Designing a nanobody against a Paenibacillaceae receiver domain protein

The target is a cyclic-phosphate processing Receiver domain-containing protein from Paenibacillaceae.

Target sequence: MYLFMDDYRPCPPGFKLARDADECLLLLHENPISILSLDYDLGPGQPTGKDVAAAIAGKRLYPREIYLHSSSPEGRRAMYELLYANKPEGVTVHNGPIPEERMREIRKGSER

Starting nanobody, numbered sequentially along the chain: EVQLVESGGGLVQAGGSLGLSCSASGLTFSLHSMGWYRQAPGKQREFVARINSNDYIRYADTVKGRFTISRDNAKNTVYLQMNSLKPEDTAVYYCSSIDRDFNIYWGQGTLVTVSS

Structure prediction before any mutation:
Amino acid sequence: MYLFMDDYRPCPPGFKLARDADECLLLLHENPISILSLDYDLGPGQPTGKDVAAAIAGKRLYPREIYLHSSSPEGRRAMYELLYANKPEGVTVHNGPIPEERMREIRKGSER
Amino acid sequence: EVQLVESGGGLVQAGGSLGLSCSASGLTFSLHSMGWYRQAPGKQREFVARINSNDYIRYADTVKGRFTISRDNAKNTVYLQMNSLKPEDTAVYYCSSIDRDFNIYWGQGTLVTVSS
Repeated sequence: MYLFMDDYRPCPPGFKLARDADECLLLLHENPISILSLDYDLGPGQPTGKDVAAAIAGKRLYPREIYLHSSSPEGRRAMYELLYANKPEGVTVHNGPIPEERMREIRKGSER
Repeated sequence: EVQLVESGGGLVQAGGSLGLSCSASGLTFSLHSMGWYRQAPGKQREFVARINSNDYIRYADTVKGRFTISRDNAKNTVYLQMNSLKPEDTAVYYCSSIDRDFNIYWGQGTLVTVSS
């Protein structure tokens, strides 16, 4: 399963959407997630992507690949440093969004 | 220890209304994010609504404008008012609770059947 956490952006084709931290962590807990893309800012009164990153690390809920699509450079750095410092072997943490070519590949797979 | 008990399910005609409630025990209710999920036969469980501990609310797009979630922290109860019901809303409805450490608790579910 591919998971996209964002509070208002359109969900990319081929991804499941999580609109808040609670939904994201529920899906991570109950499903095998291979690709996760995180935002930092989830709106007023909400936990942030850093809180999700901390829970992933503390509960050992790492997907195989993590991307960070935050428009906040400080928020993206905070998530990256926390996730990278605690990552298991075989996990890749990217300090940026999913590349367009990778997104195109994922879209093709979902159209089957 | 943590217990979530749903009630209010039943049979209702399309276009009708139904109110669900979920009573919680064994937890500090005001600190939990409370929600509703549903599962139709042969389908995966899907998100319906959530009200977090700061009273911020989210709905699934399929229920916006028809369903209303609310909570009463004094009664340790979360509610789901369902209006303009459709046959597609037929499912087992589950109460969820998520604590500050993102531990997840589920009720046993209550069946809602919407006849055409």

No measurements stand behind this account, and every structure and outcome in it is a computed prediction.

The first trial is R50Y/N52V/F102L. In the nanobody's CDR2, R50 forms salt bridges with the target's D20 and D22, and N52 hydrogen bonds to the backbone of target G45. In CDR3, F102 rests against target A21, D22, L25 and P47. The variant brings a predicted loss of affinity, and the starting design remains the current lead. No reliable binding arrangement emerges. Losing a positive charge, a hydrogen-bonding amide or an aromatic ring could each hurt, but their effects cannot be separated here.

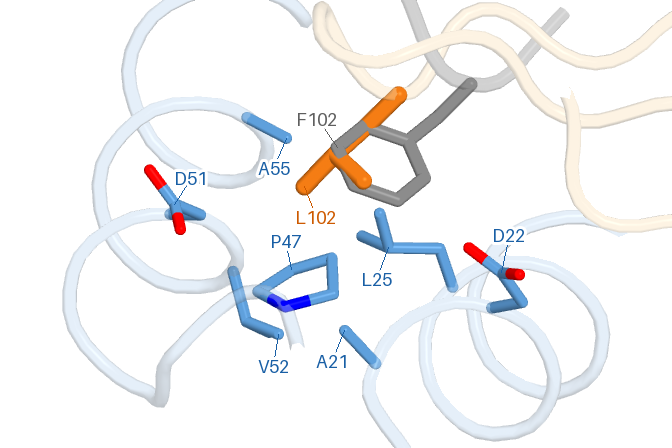
F102L beside target A21, D22, L25, P47, D51, V52 and A55, with the old side chain gray, the new one orange and the target's residues blue. These views use one predicted model apiece and draw its polar contacts as dashes; only those that persist from model to model count as bonds in the text.

Next comes R50I/N54I/D101E. It replaces the same arginine, along with CDR2's N54, which hydrogen bonds to the target's G45 backbone, and CDR3's D101, whose own backbone bonds to target K59. Predicted engagement of the target wanes, again without a dependable placement. Isoleucine can neither pair with aspartates nor make side-chain hydrogen bonds, so both CDR2 substitutions are suspects.

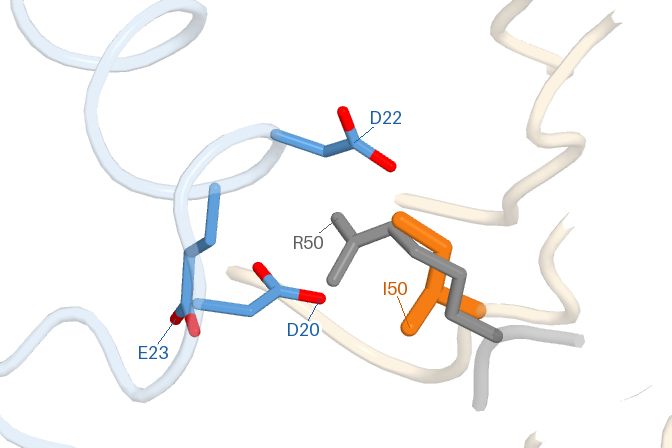
R50I shown with target D20, D22 and E23.

D55G removes a CDR2 side chain that has no lasting contact with the target. With it in place, the binder is predicted to underperform the current lead. Its position on the target becomes uncertain, and the contacts do not explain why. Glycine may loosen a loop whose neighboring residues do touch the target.

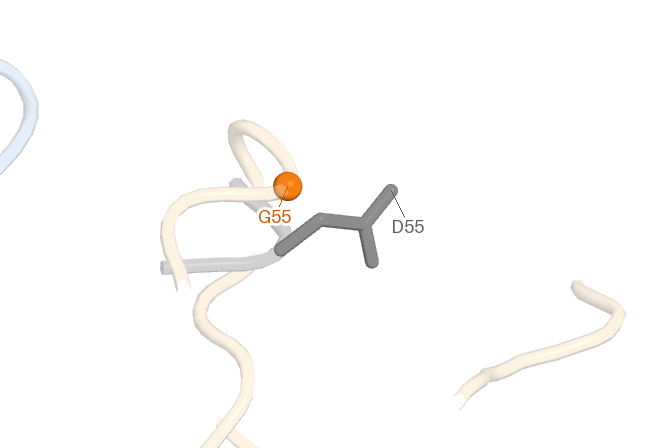
D55G, with no target residue near enough to draw.

N103A shortens a CDR3 residue that hydrogen bonds to the target's K59. The predicted result is weaker binding. There is no trustworthy complex to inspect, but alanine's methyl group cannot accept a hydrogen bond from lysine, which suggests that this polar link matters.

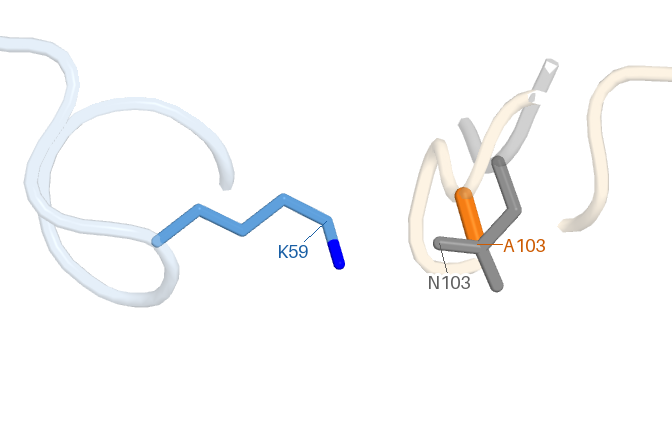
N103A next to target K59.

The following trial is S53T/N54Q/D101S. The binder's S53 makes no steady contact, while N54 bonds to the target's G45 backbone and D101 bonds through its backbone to target K59. Modelled engagement weakens, and the binder finds no convincing placement. The CDR2 substitutions are chemically mild, though an added branch or a longer amide could disturb a compact loop.

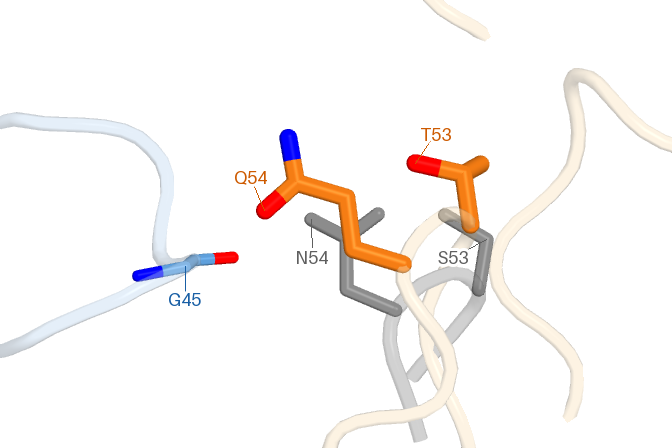
N54Q and S53T with target G45.

Y56G takes away a CDR2 ring that lies against the target's P44 and G45. With glycine there, the binder is expected to fall short of the current lead. The complex is too uncertain to read. Proline and glycine offer an exposed patch that a flat ring can cover, and losing that cover is a plausible cause.

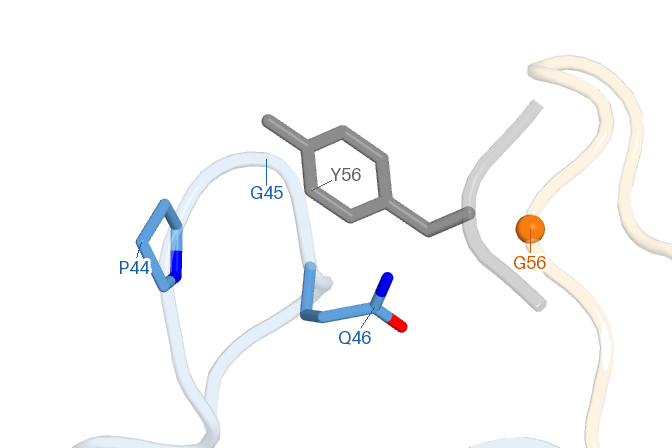
Y56G beside target P44, G45 and Q46.

D101S now appears alone, at the position whose backbone bonds to target K59. Predicted affinity is about level, and the current lead stays. S101 keeps the bond, as one might expect of a contact that does not use the side chain. Elsewhere, the binder's R58 loses its salt bridge to target D20 at no evident net cost. This result also points to the CDR2 substitutions as the likelier trouble in S53T/N54Q/D101S.

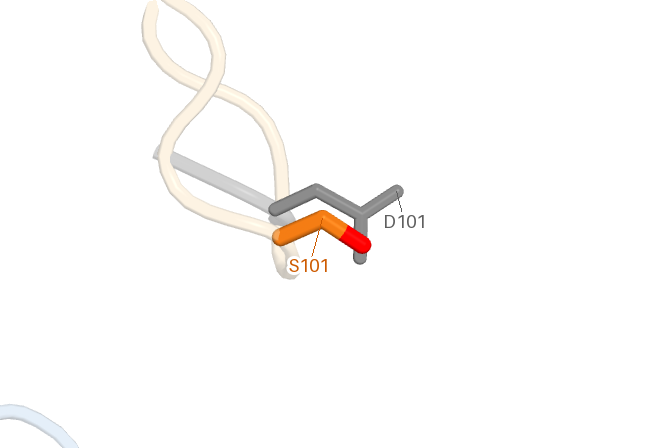
D101S, with no target residue close enough to show.

I98S changes a CDR3 residue that presses against the target's D22. Predicted engagement intensifies, and the variant becomes the current lead. S98 hydrogen bonds to D22, although the salt bridge between binder R58 and target D20 drops out. A hydroxyl probably suits the carboxylate better than isoleucine's branched hydrocarbon does.

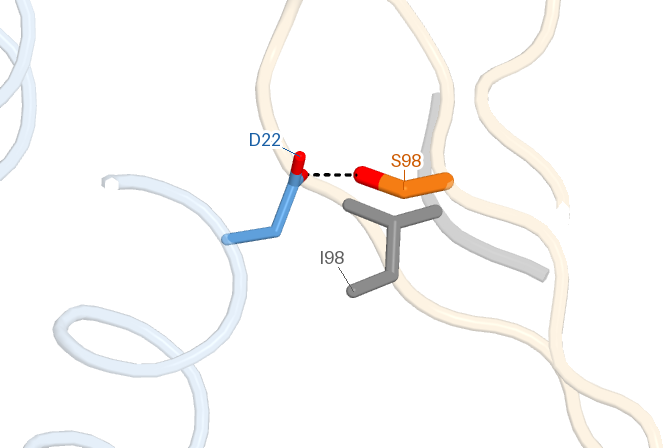
I98S next to target D22.

On that background, F102M replaces the ring nestled among target A21, D22, L25, P47 and D51. With methionine in place, the binder is predicted to fall far behind the current lead. No credible arrangement is found. Methionine is hydrophobic too, so the site seems to want the breadth and rigidity of a ring, a reading consistent with the earlier trial containing F102L.

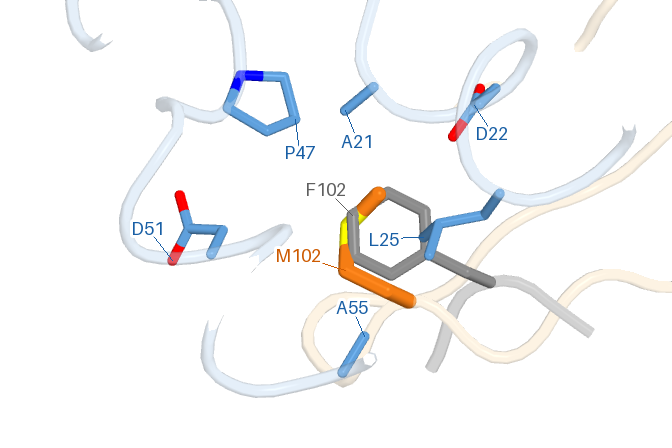
F102M among target A21, D22, L25, P47, D51 and A55.

N52G removes the CDR2 amide that bonds to the target's G45 backbone. The variant shows a large predicted loss of affinity and no well-defined complex. Neither glycine nor the valine tried earlier can make that side-chain hydrogen bond, so it may be an anchor for CDR2. Extra loop flexibility could add to the damage here.

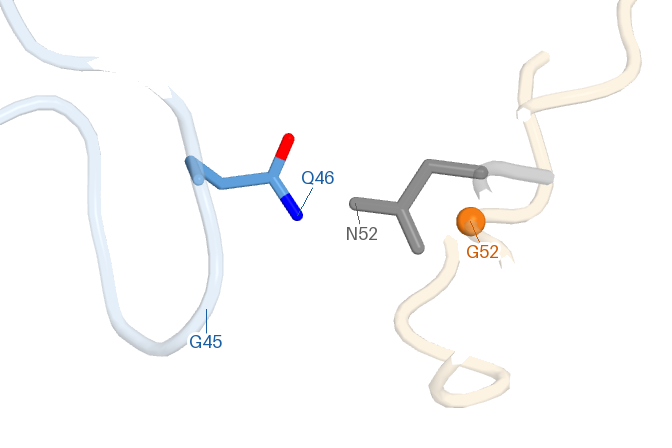
N52G with target G45 and Q46.

N54K alters a binder residue that, in the current lead, only grazes target G45. Computed engagement strengthens, and the substitution is carried forward. K54 itself has no steady contact, while the binder's F102 gains contact with target A55 and its R58 stops resting on target D20. A small shift in how the nanobody sits, or attraction to the acidic target surface, might help, but the contacts give no clear explanation.

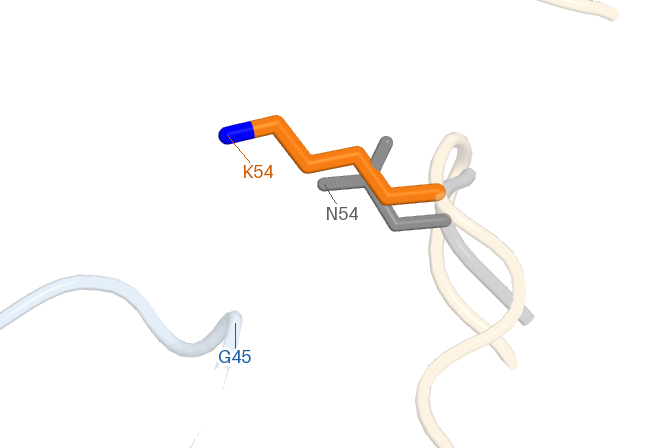
N54K near target G45.

H32N/S98F/R100P follows. The binder's H32 in CDR1 and R100 in CDR3 make no steady contacts, and S98 hydrogen bonds to target D22. With all three in place, the binder is predicted to outbind the current lead, and it takes over that role. F98 lies against target D22 and reaches L26, while N32 and P100 still lack steady contacts. Binder S33 regains a hydrogen bond to D22, and R58 recovers its salt bridge with target D20.

The ring may add hydrophobic contact beyond isoleucine's reach while S33 supplies the aspartate's polar partner, and proline may stiffen CDR3. Because the substitutions arrive together, none can be given the credit.

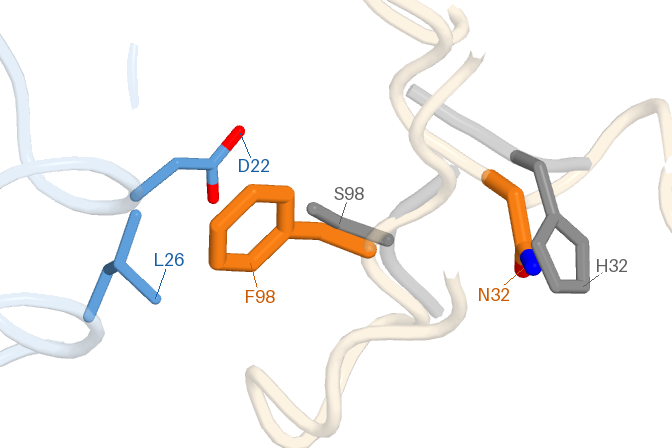
S98F and H32N with target D22 and L26.

D101E lengthens the acidic side chain of the residue whose backbone bonds to target K59. The prediction is roughly equal affinity, so the current lead is kept. The bond survives, as it does with serine, reinforcing the idea that position 101 contributes mainly through its backbone.

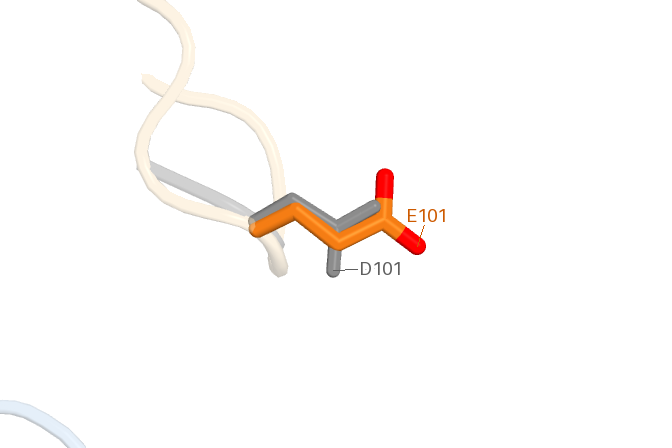
D101E, with no target residue within drawing range.

Y56L puts a branched hydrocarbon in place of the ring covering target P44 and G45. Modelled engagement declines. L56 still touches G45 but no longer reaches P44. Taken with the glycine variant, this suggests that the position needs a side chain broad enough to span the proline as well.

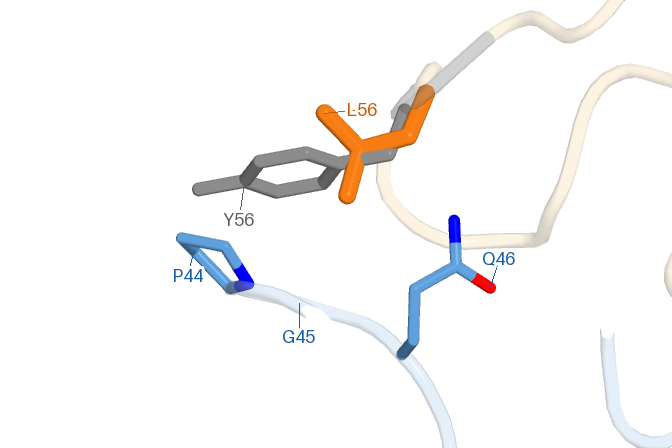
Y56L beside target P44, G45 and Q46.

K54Y replaces the CDR2 lysine, which in the current lead has settled against target G45. With tyrosine there, the binder is expected to bind far more weakly. Y54 makes no steady contact. Losing so modest a contact hardly explains the size of the drop, and the missing charge may matter. Lysine does better than both asparagine and tyrosine, and the variants containing neutral isoleucine or glutamine also fared poorly.

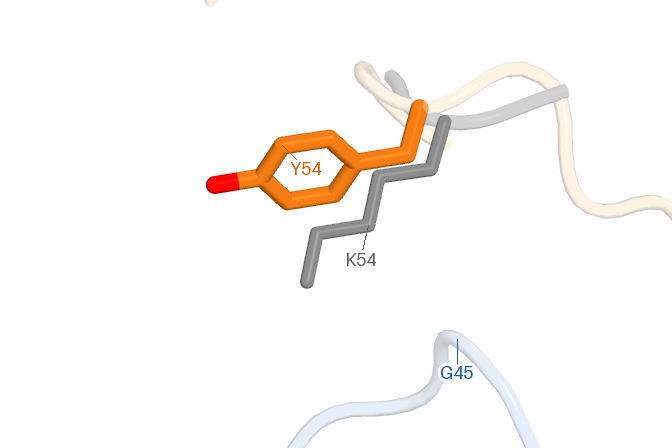
K54Y near target G45.

In R50S/R58K/D101H, the binder's R50 starts out paired with target D20 and D22. Its CDR2 neighbor R58 lies along target R19 and D20 and forms a salt bridge with D20, and D101 has its backbone bond to target K59. Predicted affinity falls steeply. S50 only brushes D20, while K58 bonds to the R19 backbone and touches target D20 and Q46 without a salt bridge. H101 keeps the bond to K59. The loss of charge pairing with the aspartates is the likeliest cause, though no one substitution is isolated.

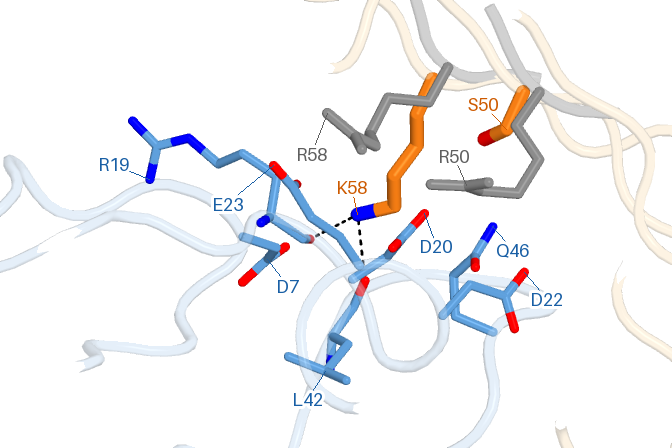
R58K and R50S with target D7, R19, D20, D22, E23, L42 and Q46.

R50H changes only the arginine that bridges target D20 and D22. Predicted engagement wanes, and the current lead stands. H50 touches D20 and hydrogen bonds to it, but loses D22 and the salt bridges. Histidine is shorter and mostly uncharged at neutral pH, so reach and charge both appear to count. That fits the poor showing of the variants with tyrosine, isoleucine or serine here.

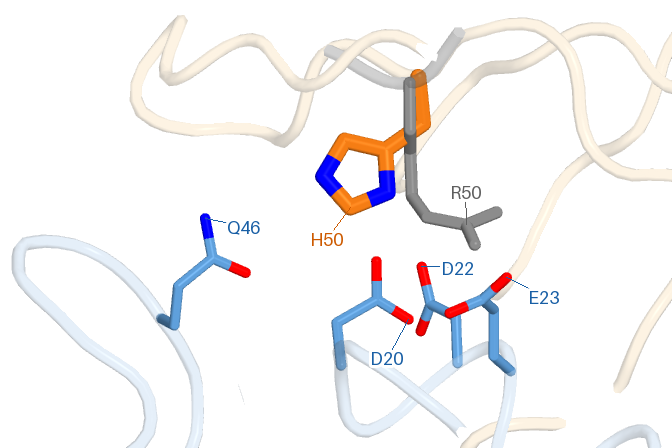
R50H with target D20, D22, E23 and Q46.

The best design overall is the one from the H32N/S98F/R100P trial, which differs from the start by H32N/N54K/I98F/R100P. It is predicted to bind far better than the starting nanobody, and its modelled interface is well defined.

Final sequence: EVQLVESGGGLVQAGGSLGLSCSASGLTFSLNSMGWYRQAPGKQREFVARINSKDYIRYADTVKGRFTISRDNAKNTVYLQMNSLKPEDTAVYYCSSFDPDFNIYWGQGTLVTVSS

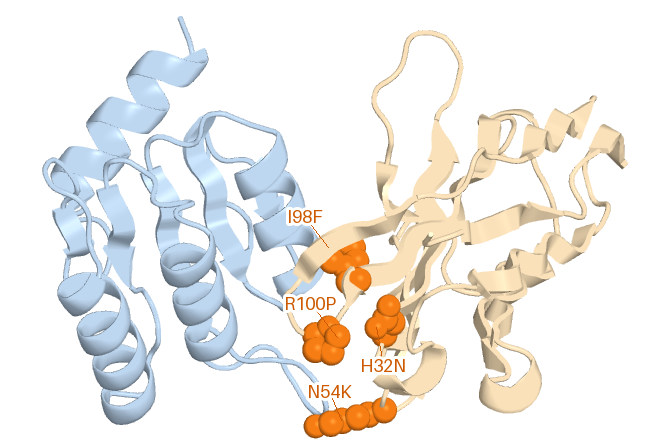
The whole final complex, with the target pale blue, the binder pale orange and the side chains that differ from the start as orange spheres.

The predictions favor a binder that meets the target's D20 and D22 with positive charge and hydrogen bonds. Arginine at binder position 50 pairs with both, supported by S33 and R58, although the R58 salt bridge seems less essential. Along the target's P44 and G45, they favor asparagine at binder position 52 to bond with the backbone, tyrosine at 56 to cover the loop, and lysine at 54.

In CDR3, the predictions favor phenylalanine at 102, seated among target A21, D22, L25, P47, D51 and A55. At 98, serine improves on isoleucine, and phenylalanine reaching target L26 does well in the company of N32 and P100. The binder's Y37, I104 and W106 also cover L26, and its R45 pairs with target E30, though none of these was varied. Target K59 is met by the amide of binder N103 and the backbone of position 101, where aspartate, serine and glutamate perform about equally.

The changes to avoid, on these predictions, are removing the charge at binder position 50, trading the rings at 56 or 102 for nonaromatic side chains, stripping the amides from 52 or 103, and putting tyrosine at 54. Glycine is disfavored at each CDR2 position where it is tried, even at 55, which has no steady contact with the target.